# Side-chain swaps in a minibinder against a LuxR family regulator

The starting design is a 77-residue minibinder that lays two helices against its target, a LuxR family two-component transcriptional regulator from Actinomycetota.

Target sequence: MGGAETGDTVEATRVVIADDALLLRQGVAAVLGTLPGVEIVAEADDRPGLMTAVAEHRPDLVVTDIRMPPTHTNEGVAAAREIRSTYPDTGVIVLSQYLDADYVIELLEDGTEGLAYLLKENVADRRQLASAIDAVCSASSMIDPAAVEVFVQSRSKRPSRFDELTEREREVLSLVAEGLRNSAVAERAHMSEKSVERHINSIFSKLHLTDEPESNRRVRSVLLWLSEHD

Starting design: MRRRRLTREDREEEERLEKKIKEIEKEMKKLLEEFLELLKSDSEEDEKKAMETFRKIQKGKKERVKLAKELYEVERR

In silico complex, binder last:
Amino acid sequence: MGGAETGDTVEATRVVIADDALLLRQGVAAVLGTLPGVEIVAEADDRPGLMTAVAEHRPDLVVTDIRMPPTHTNEGVAAAREIRSTYPDTGVIVLSQYLDADYVIELLEDGTEGLAYLLKENVADRRQLASAIDAVCSASSMIDPAAVEVFVQSRSKRPSRFDELTEREREVLSLVAEGLRNSAVAERAHMSEKSVERHINSIFSKLHLTDEPESNRRVRSVLLWLSEHD
Amino acid sequence: MRRRRLTREDREEEERLEKKIKEIEKEMKKLLEEFLELLKSDSEEDEKKAMETFRKIQKGKKERVKLAKELYEVERR
């Protein structure tokens, strides 16, 4: 279409930024303002405000911090996932103060299209930020190499439902999975039968089997164990 | 530790924490002004200085949050 090149001005990339720290948000806004073709259409300081601004303004891009009110835990990650699901044409740049494996895993689990994950300390690197904007708005991605390394390492050690079990609980469950009754488990694990019962009950709680009939709990725990230890 | 705090002692601790928080905010505002000035330049050297200045603002926020938590604890006593 020739009209886009002959007389039309390239429209600005419309951006919403979210950060609860006013002075940091002002700094991010200032860096964005140095980039040609960027227009900040709204600012937010918490997750509800961010979601409202996105719904109202339908921006091309959201730049968000991770930790915001009310909990200062993962509000920006949760918002990024909701935005990418609800507004697939809106790209998201997540600015992180630290590389946190849980945030990286959670954010990248839904795929990387339209997503950038950058260290906040590097936001003044205008070339990097411009590249991230370009990638995200073209449905590509730009993930800080350190975050990619964290994610790759996490794949080789995927969290399992058994991660909350203590070493002794894992030992007890493995013996139960061999088909041993509690007295034999007690002998092999060098503990009393009462101690075996306590460990088994703890295992059921940690595997979220307490809502099952008691007759099913042992079988379900064994089936879960075998499915992960084939 | 269980600290026995008198009402007057709690007010003095509160004032001390508030003063520290204000000082950090004042320094952060100075750093932001410096950051904005550095952004006017296209030079690679000024960009590196801008990045360093922004890191100092982030560090100030982290310390302010820590002190704000301490202030909240004192005010709940």
């Amino acid at each position: 279409m020739g009209g886009a090149e002959t007389g039309d001005t390239v429209e600005a990339t419309r951006v919403v930024i979210a950060d609860d720290a006013l002075l940091l948000r002002q700094g991010v806004a200032a860096v964005l303002g140095t980039l040609p073709g960027v227009e900040i259409v709204a600012e937010a300081d918490d997750r509800p405000g961010l979601m409202t601004a996105v719904a109202e303004h339908r921006p091309d891009l959201v730049v968000t911090d991770i930790r915001m009110p009310p909990t200062h835990t993962n509000e920006g990650v949760a918002a990024a996932r909701e935005i990418r699901s609800t507004y697939p044409d809106t790209g998201v740049i997540v600015l992180s103060q630290y590389l946190d494996a849980d945030y990286v895993i959670e954010l990248l689990e839904d795929g990387t299209e339209g997503l950038a994950y950058l260290l906040k300390e590097n936001v003044a690197d205008r070339r990097q930020l411009a590249s991230a904007i370009d990638a995200v708005c073209s449905a590509s991605s730009m993930i800080d190499p350190a975050a990619v390394e964290v994610f790759v390492q996490s794949r080789s050690k995927r969290p399992s439902r058994f991660d909350e079990l203590t070493e002794r609980e894992r030992e007890v469950l493995s013996l139960v999975a061999e088909g041993l009754r509690n007295s034999a488990v007690a002998e092999r694990a060098h503990m009393s039968e009462k101690s075996v019962e306590r460990h088994i009950n703890s295992i059921f709680s940690k595997l979220h089997l307490t809502d099952e009939p008691e007759s099913n709990r042992r079988v379900r725990s064994v089936l879960l164990w075998l499915s992960e230890h084939d | 530790m269980r600290r026995r705090r008198l009402t007057r002692e709690d007010r003095e601790e509160e004032e001390r924490l508030e003063k520290k928080i204000k000082e950090i905010e004042k320094e952060m505002k100075k750093l932001l002004e410096e950051f904005l000035e550095l952004l006017k330049s296209d030079s690679e050297e000024d960009e590196k200085k801008a990045m360093e200045t922004f890191r100092k603002i982030q560090k100030g926020k982290k310390e302010r949050v820590k002190l704000a938590k301490e202030l909240y604890e004192v005010e709940r006593r």

On binder helix 1, M28, K29 and L32 gather around target L23, while F35 and L39 cover the target helix from G27 to T34. On helix 2, F54 sits between that helix and the target loop carrying K120 and V123. To either side, binder E47 forms a salt bridge with target R126, and binder K61 pairs with target D20 and D65.

All structures and binding effects here come from computer models rather than measurements. Each variant makes swaps in the parent sequence, the best binder so far.

## E47R/F54Q

Imagine a variant differing from the parent sequence only by E47R/F54Q. How would its affinity compare?

Result: Far lower predicted affinity. Arginine replaces E47's attraction to target R126 with a like charge, and glutamine removes the ring lying against target L24 and V123. Either could explain why the binder finds no reliable placement.

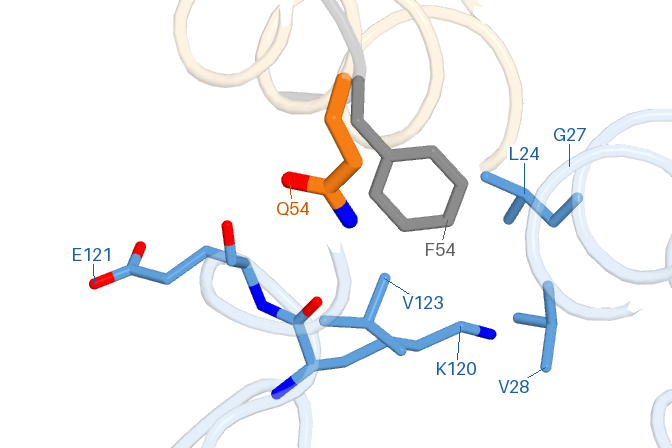
F54Q overlaid on the parent pose near target L24 and V123, with the old side chain gray, the new orange and target residues blue. In every panel, a dashed line is a polar contact in that particular model; the description keeps to bonds found in a majority of the models.

## L32F/I57W

Consider L32F/I57W. Does it raise, lower or preserve binding?

Result: It sharply lowers predicted binding. Binder L32 rests on target L23 and Q26, and I57 on target L24. Large rings may crowd this helix, though the variant's position is too uncertain to tell.

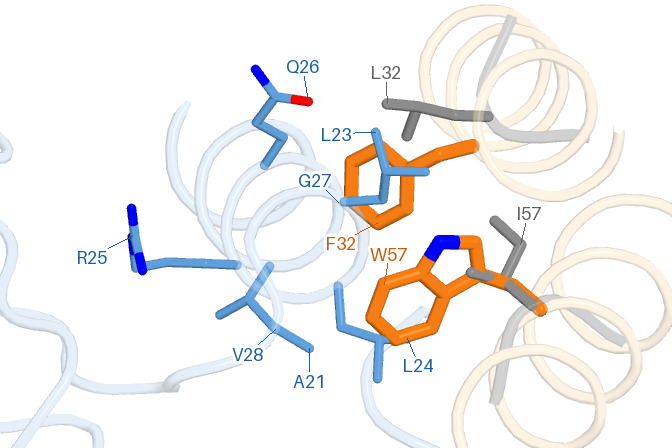
L32F/I57W overlaid on the parent pose near target L23, L24 and Q26.

## A50S/E73L

Would A50S/E73L be expected to raise or lower binding?

Result: Lower it, most likely. Binder A50 grazes target A124, while E73 has no lasting contact. A hydroxyl may be unwelcome beside that nonpolar alanine, but these sparse contacts leave the cause open.

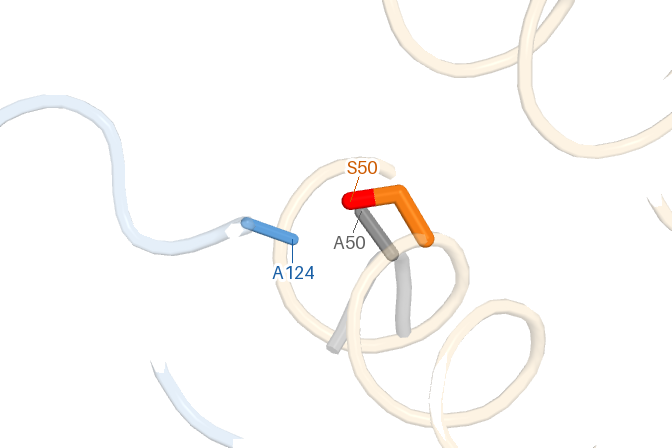
A50S beside target A124.

## F35Y/F54M

How would affinity compare with F35Y/F54M in place?

Result: It is predicted to be much lower. Both phenylalanines cover target G27, whose lack of a side chain lets flat rings approach closely. Tyrosine may bury an unpaired hydroxyl, while methionine gives up the flat face.

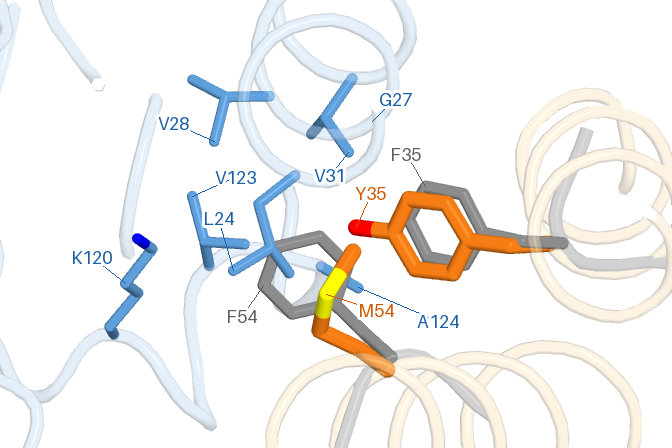
F35Y/F54M overlaid on the parent pose near target L24, G27 and V31.

## K29V/L38E

Does K29V/L38E raise, lower or preserve binding?

Result: It greatly lowers computed binding. Valine shortens the side chain resting on target L23 and suits helices poorly. Binder L38 only brushes target R126, so glutamate may instead disturb the binder's own packing.

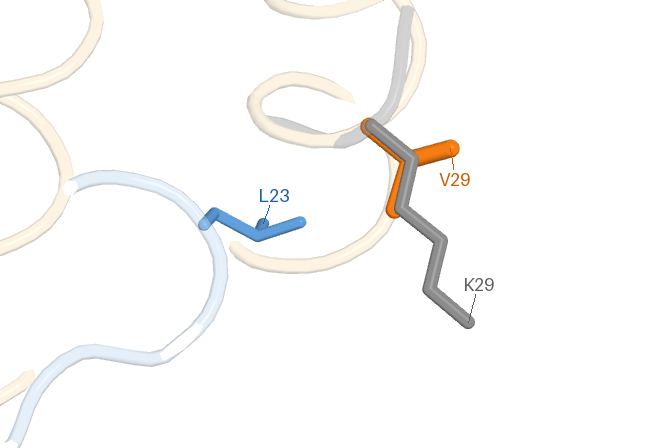
K29V beside target L23.

## E47F/M51Y

Relative to the parent sequence, should E47F/M51Y raise or lower binding?

Result: A steep drop is expected. Phenylalanine cannot keep the salt bridge to target R126, and tyrosine may fit less readily than flexible methionine against target N122, A124 and D125.

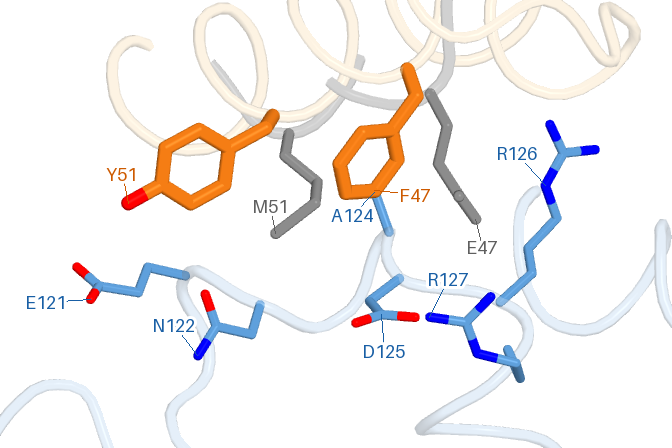
E47F/M51Y overlaid on the parent pose near target A124, D125 and R126.

## K61R/Y72F

Imagine changing only K61R/Y72F. How would affinity compare?

Result: Higher predicted affinity, and both swaps enter the parent sequence. Binder R61 still pairs with target D20 and lies against A21 and L24. It loses the bridge to target D65 but also escapes the like charge of target K120, which may help. Neither ring at binder position 72 steadily touches the target.

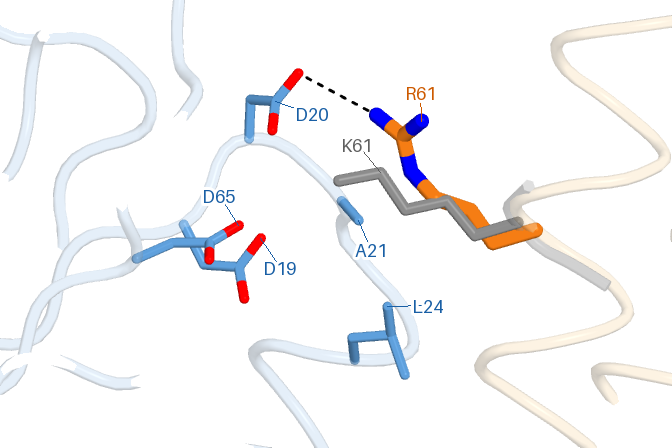
K61R among target D20, A21, L24 and D65.

## E47P/F54L

Consider E47P/F54L. What happens to binding?

Result: Modelled binding falls sharply. Proline removes the charge pairing with target R126 and can distort helix 2. Leucine offers less surface than phenylalanine to span target L24, G27 and V123.

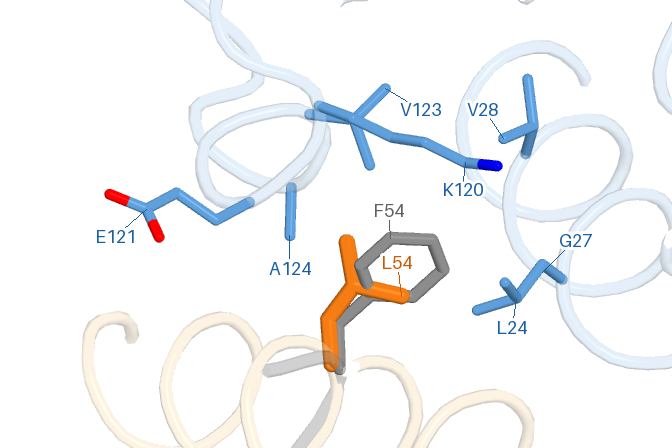
F54L overlaid on the parent pose near target L24, G27 and V123.

## E34K/F54W

Would E34K/F54W be expected to raise or lower binding?

Result: Lower it, by prediction. Tryptophan reaches target V28 and hydrogen-bonds to the K120 backbone, but binder E47 loses its hydrogen bond to the target R126 backbone, and binder M51 leaves target N122. Those shifts could be responsible, as could the charge reversal at binder position 34, despite its lack of steady target contact.

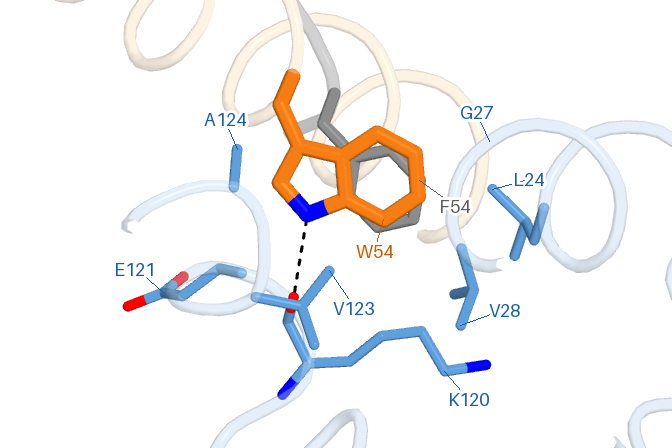
F54W among target L24, V28 and K120.

## Q58F/V65D

How would a Q58F/V65D variant compare in affinity?

Result: Its computed affinity is higher, and it becomes the parent sequence. Binder F58 keeps glutamine's contacts with target L24 and E121 and adds Q97 and K120, while binder D65 just grazes target Q97. Broader packing plausibly outweighs the loss of binder D42's salt bridge to target R126, though neither swap is tested alone.

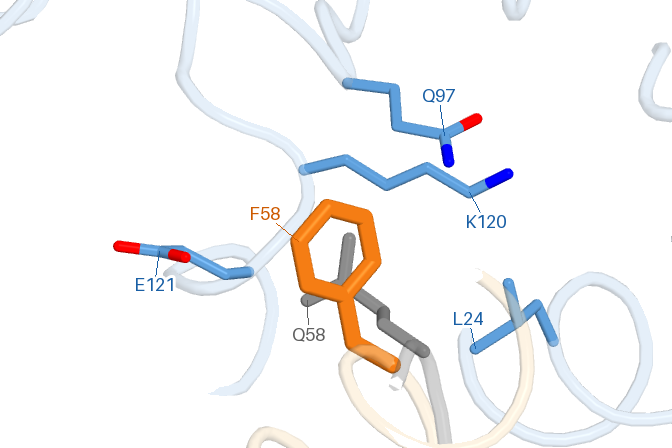
Q58F among target L24, Q97, K120 and E121.

## F35E/E47F

Does F35E/E47F raise, lower or preserve binding?

Result: It lowers predicted binding severely. A charge replaces the ring on nonpolar target G27, V31 and A124, while a ring replaces the charge paired with target R126. Both swaps appear mismatched to their surroundings.

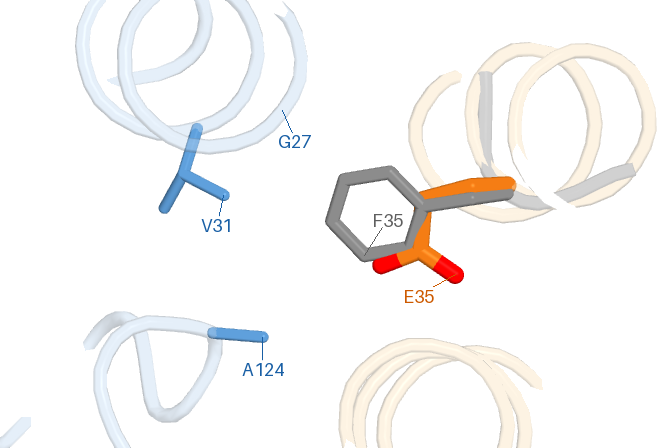
F35E overlaid on the parent pose near target G27, V31 and A124.

## M28R/L32I

Which way should M28R/L32I move binding?

Result: Far down, in the model. Both original residues press against target L23. Arginine brings charge to this oily patch, and isoleucine branches closer to the backbone than leucine, so either may spoil the fit.

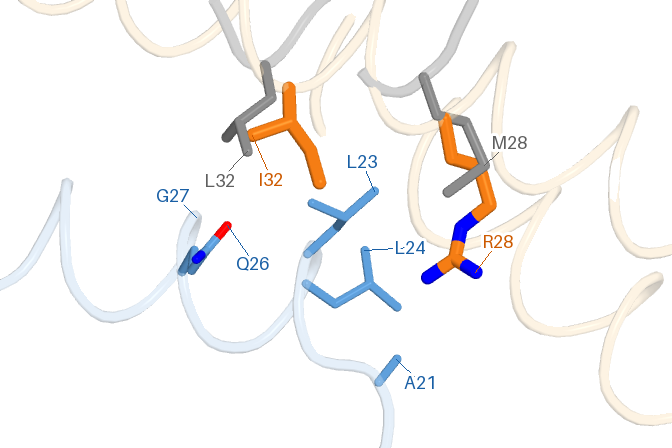
M28R/L32I near target L23 and Q26.

## F54L/F58G

Imagine the parent sequence with F54L/F58G. How would affinity compare?

Result: Much lower predicted affinity. Both rings span target L24 and the loop around E121. Shrinking one and removing the other probably leaves a gap, and glycine may also loosen the helix.

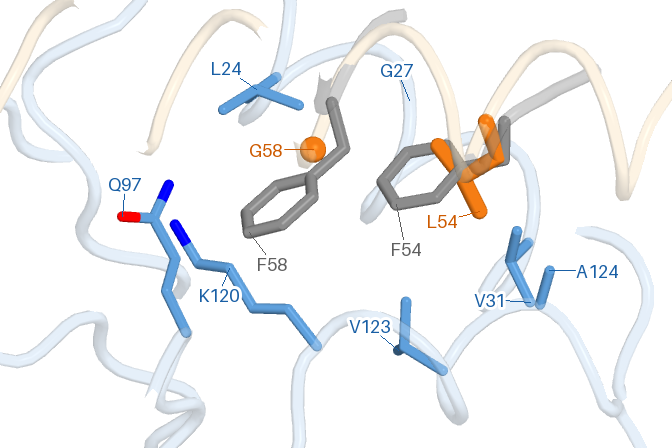
F54L/F58G near target L24, Q97 and V123.

## M51K/F54W

Consider M51K/F54W. Does it raise, lower or preserve binding?

Result: It raises predicted binding, and both swaps carry forward. Binder K51 keeps the packing on target A124 and D125, bringing positive charge near the aspartate. Binder W54 adds target V28 and a hydrogen bond to the K120 backbone, although binder I57 and F58 ease off target L24. Since E34K/F54W fares worse, tryptophan's value seems to depend on its partner swap or the intervening changes.

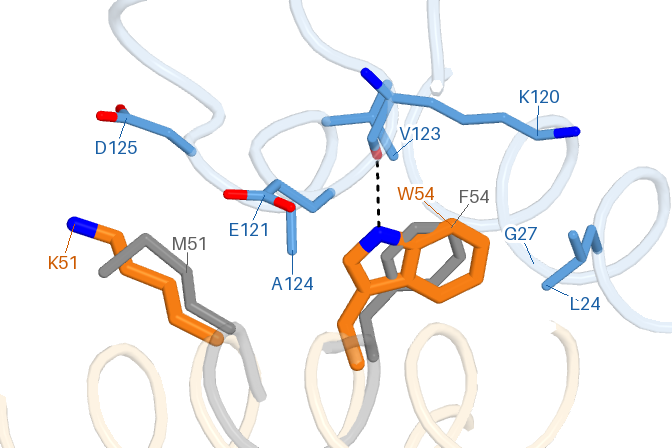
M51K/F54W near target G27, K120, A124 and D125.

## K49R/I57F

Would K49R/I57F be expected to raise or lower binding?

Result: A decrease is expected. Binder F57 lies against target L23 and L24, where isoleucine only skims L24, and position 49 stays unengaged. Binder L32 loses target Q26, and binder K51 nears the like charge of target R127. These shifts may outweigh the added contacts.

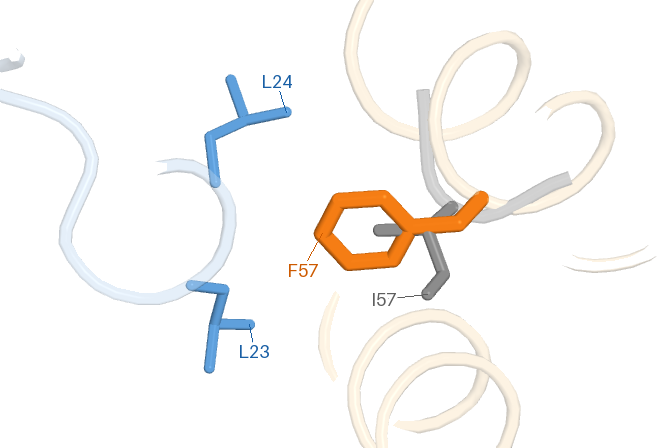
I57F beside target L23 and L24.

## E25S/I57V

How would affinity compare after E25S/I57V?

Result: It is computed to be far lower. Serine loses a faint touch on target L23, while valine, like isoleucine, skims target L24. Such small contact changes do not explain so large a drop.

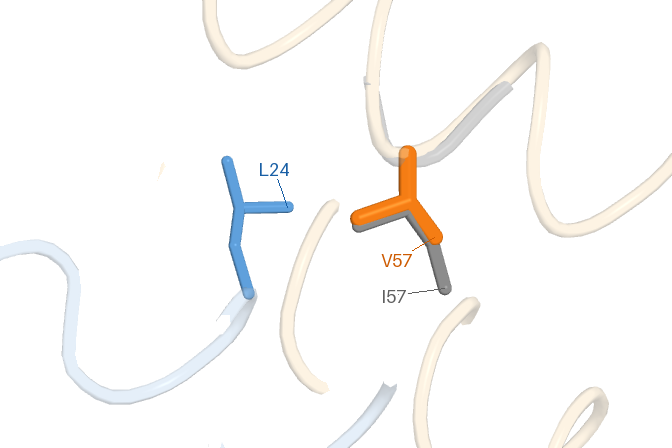
I57V beside target L24.

## K51R/F72Y

Does K51R/F72Y raise, lower or preserve binding?

Result: It roughly preserves predicted binding, and the parent sequence stays. Arginine keeps lysine's charge and its contacts with target A124 and D125. Binder position 72 remains unengaged, and tolerance of its reversal suggests that K61R accounts for the earlier K61R/Y72F gain.

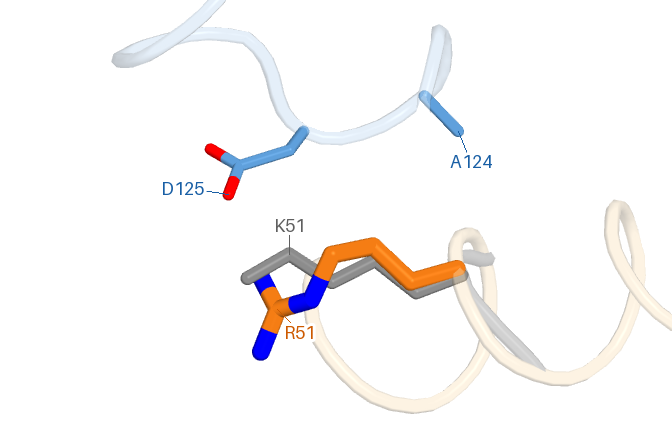
K51R beside target A124 and D125.

## M28A/R55V

Should M28A/R55V raise or lower binding?

Result: Neither; modelled binding is about the same, and the swaps are not kept. Alanine retains only a light touch on target L23, and valine trades a hydrogen bond to target N122 for slight contact with E121. Neither original contact appears essential.

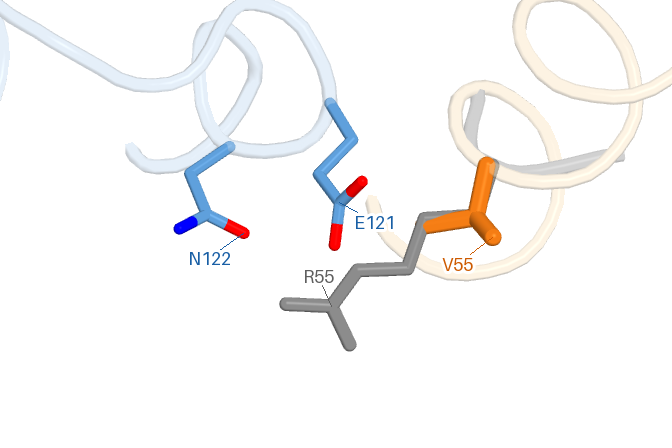
R55V near target E121 and N122.

## The design with M51K/F54W/Q58F/K61R/V65D/Y72F

The best design overall, predicted to bind far better than the start, is: MRRRRLTREDREEEERLEKKIKEIEKEMKKLLEEFLELLKSDSEEDEKKAKETWRKIFKGRKERDKLAKELFEVERR

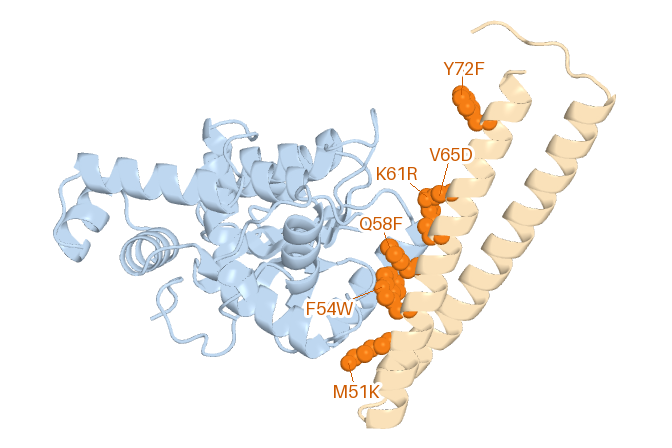
The whole complex, with the target pale blue, the binder pale orange and side chains that differ from the start as orange spheres.

The predictions favor an aromatic center: binder F35 over target G27 and V31, W54 between the target helix and the K120 backbone, and F58 against target Q97, K120 and E121. Tryptophan is favored in the company of binder K51 and F58, and may not transfer to other settings. Binder leucines 32 and 39 extend the nonpolar cover along the target helix.

Around that center, the models prefer binder E47 facing target R126, lysine or arginine at 51 beside target D125, and arginine at 61 along target A21 and L24. Binder positions 28 and 55 tolerate alanine and valine, while 57 fares best as isoleucine.

The predictions argue against shrinking the central rings, putting charge at binder position 28 or 35, and replacing L32 or E47. Because the swaps come in pairs, each single-position preference remains an inference.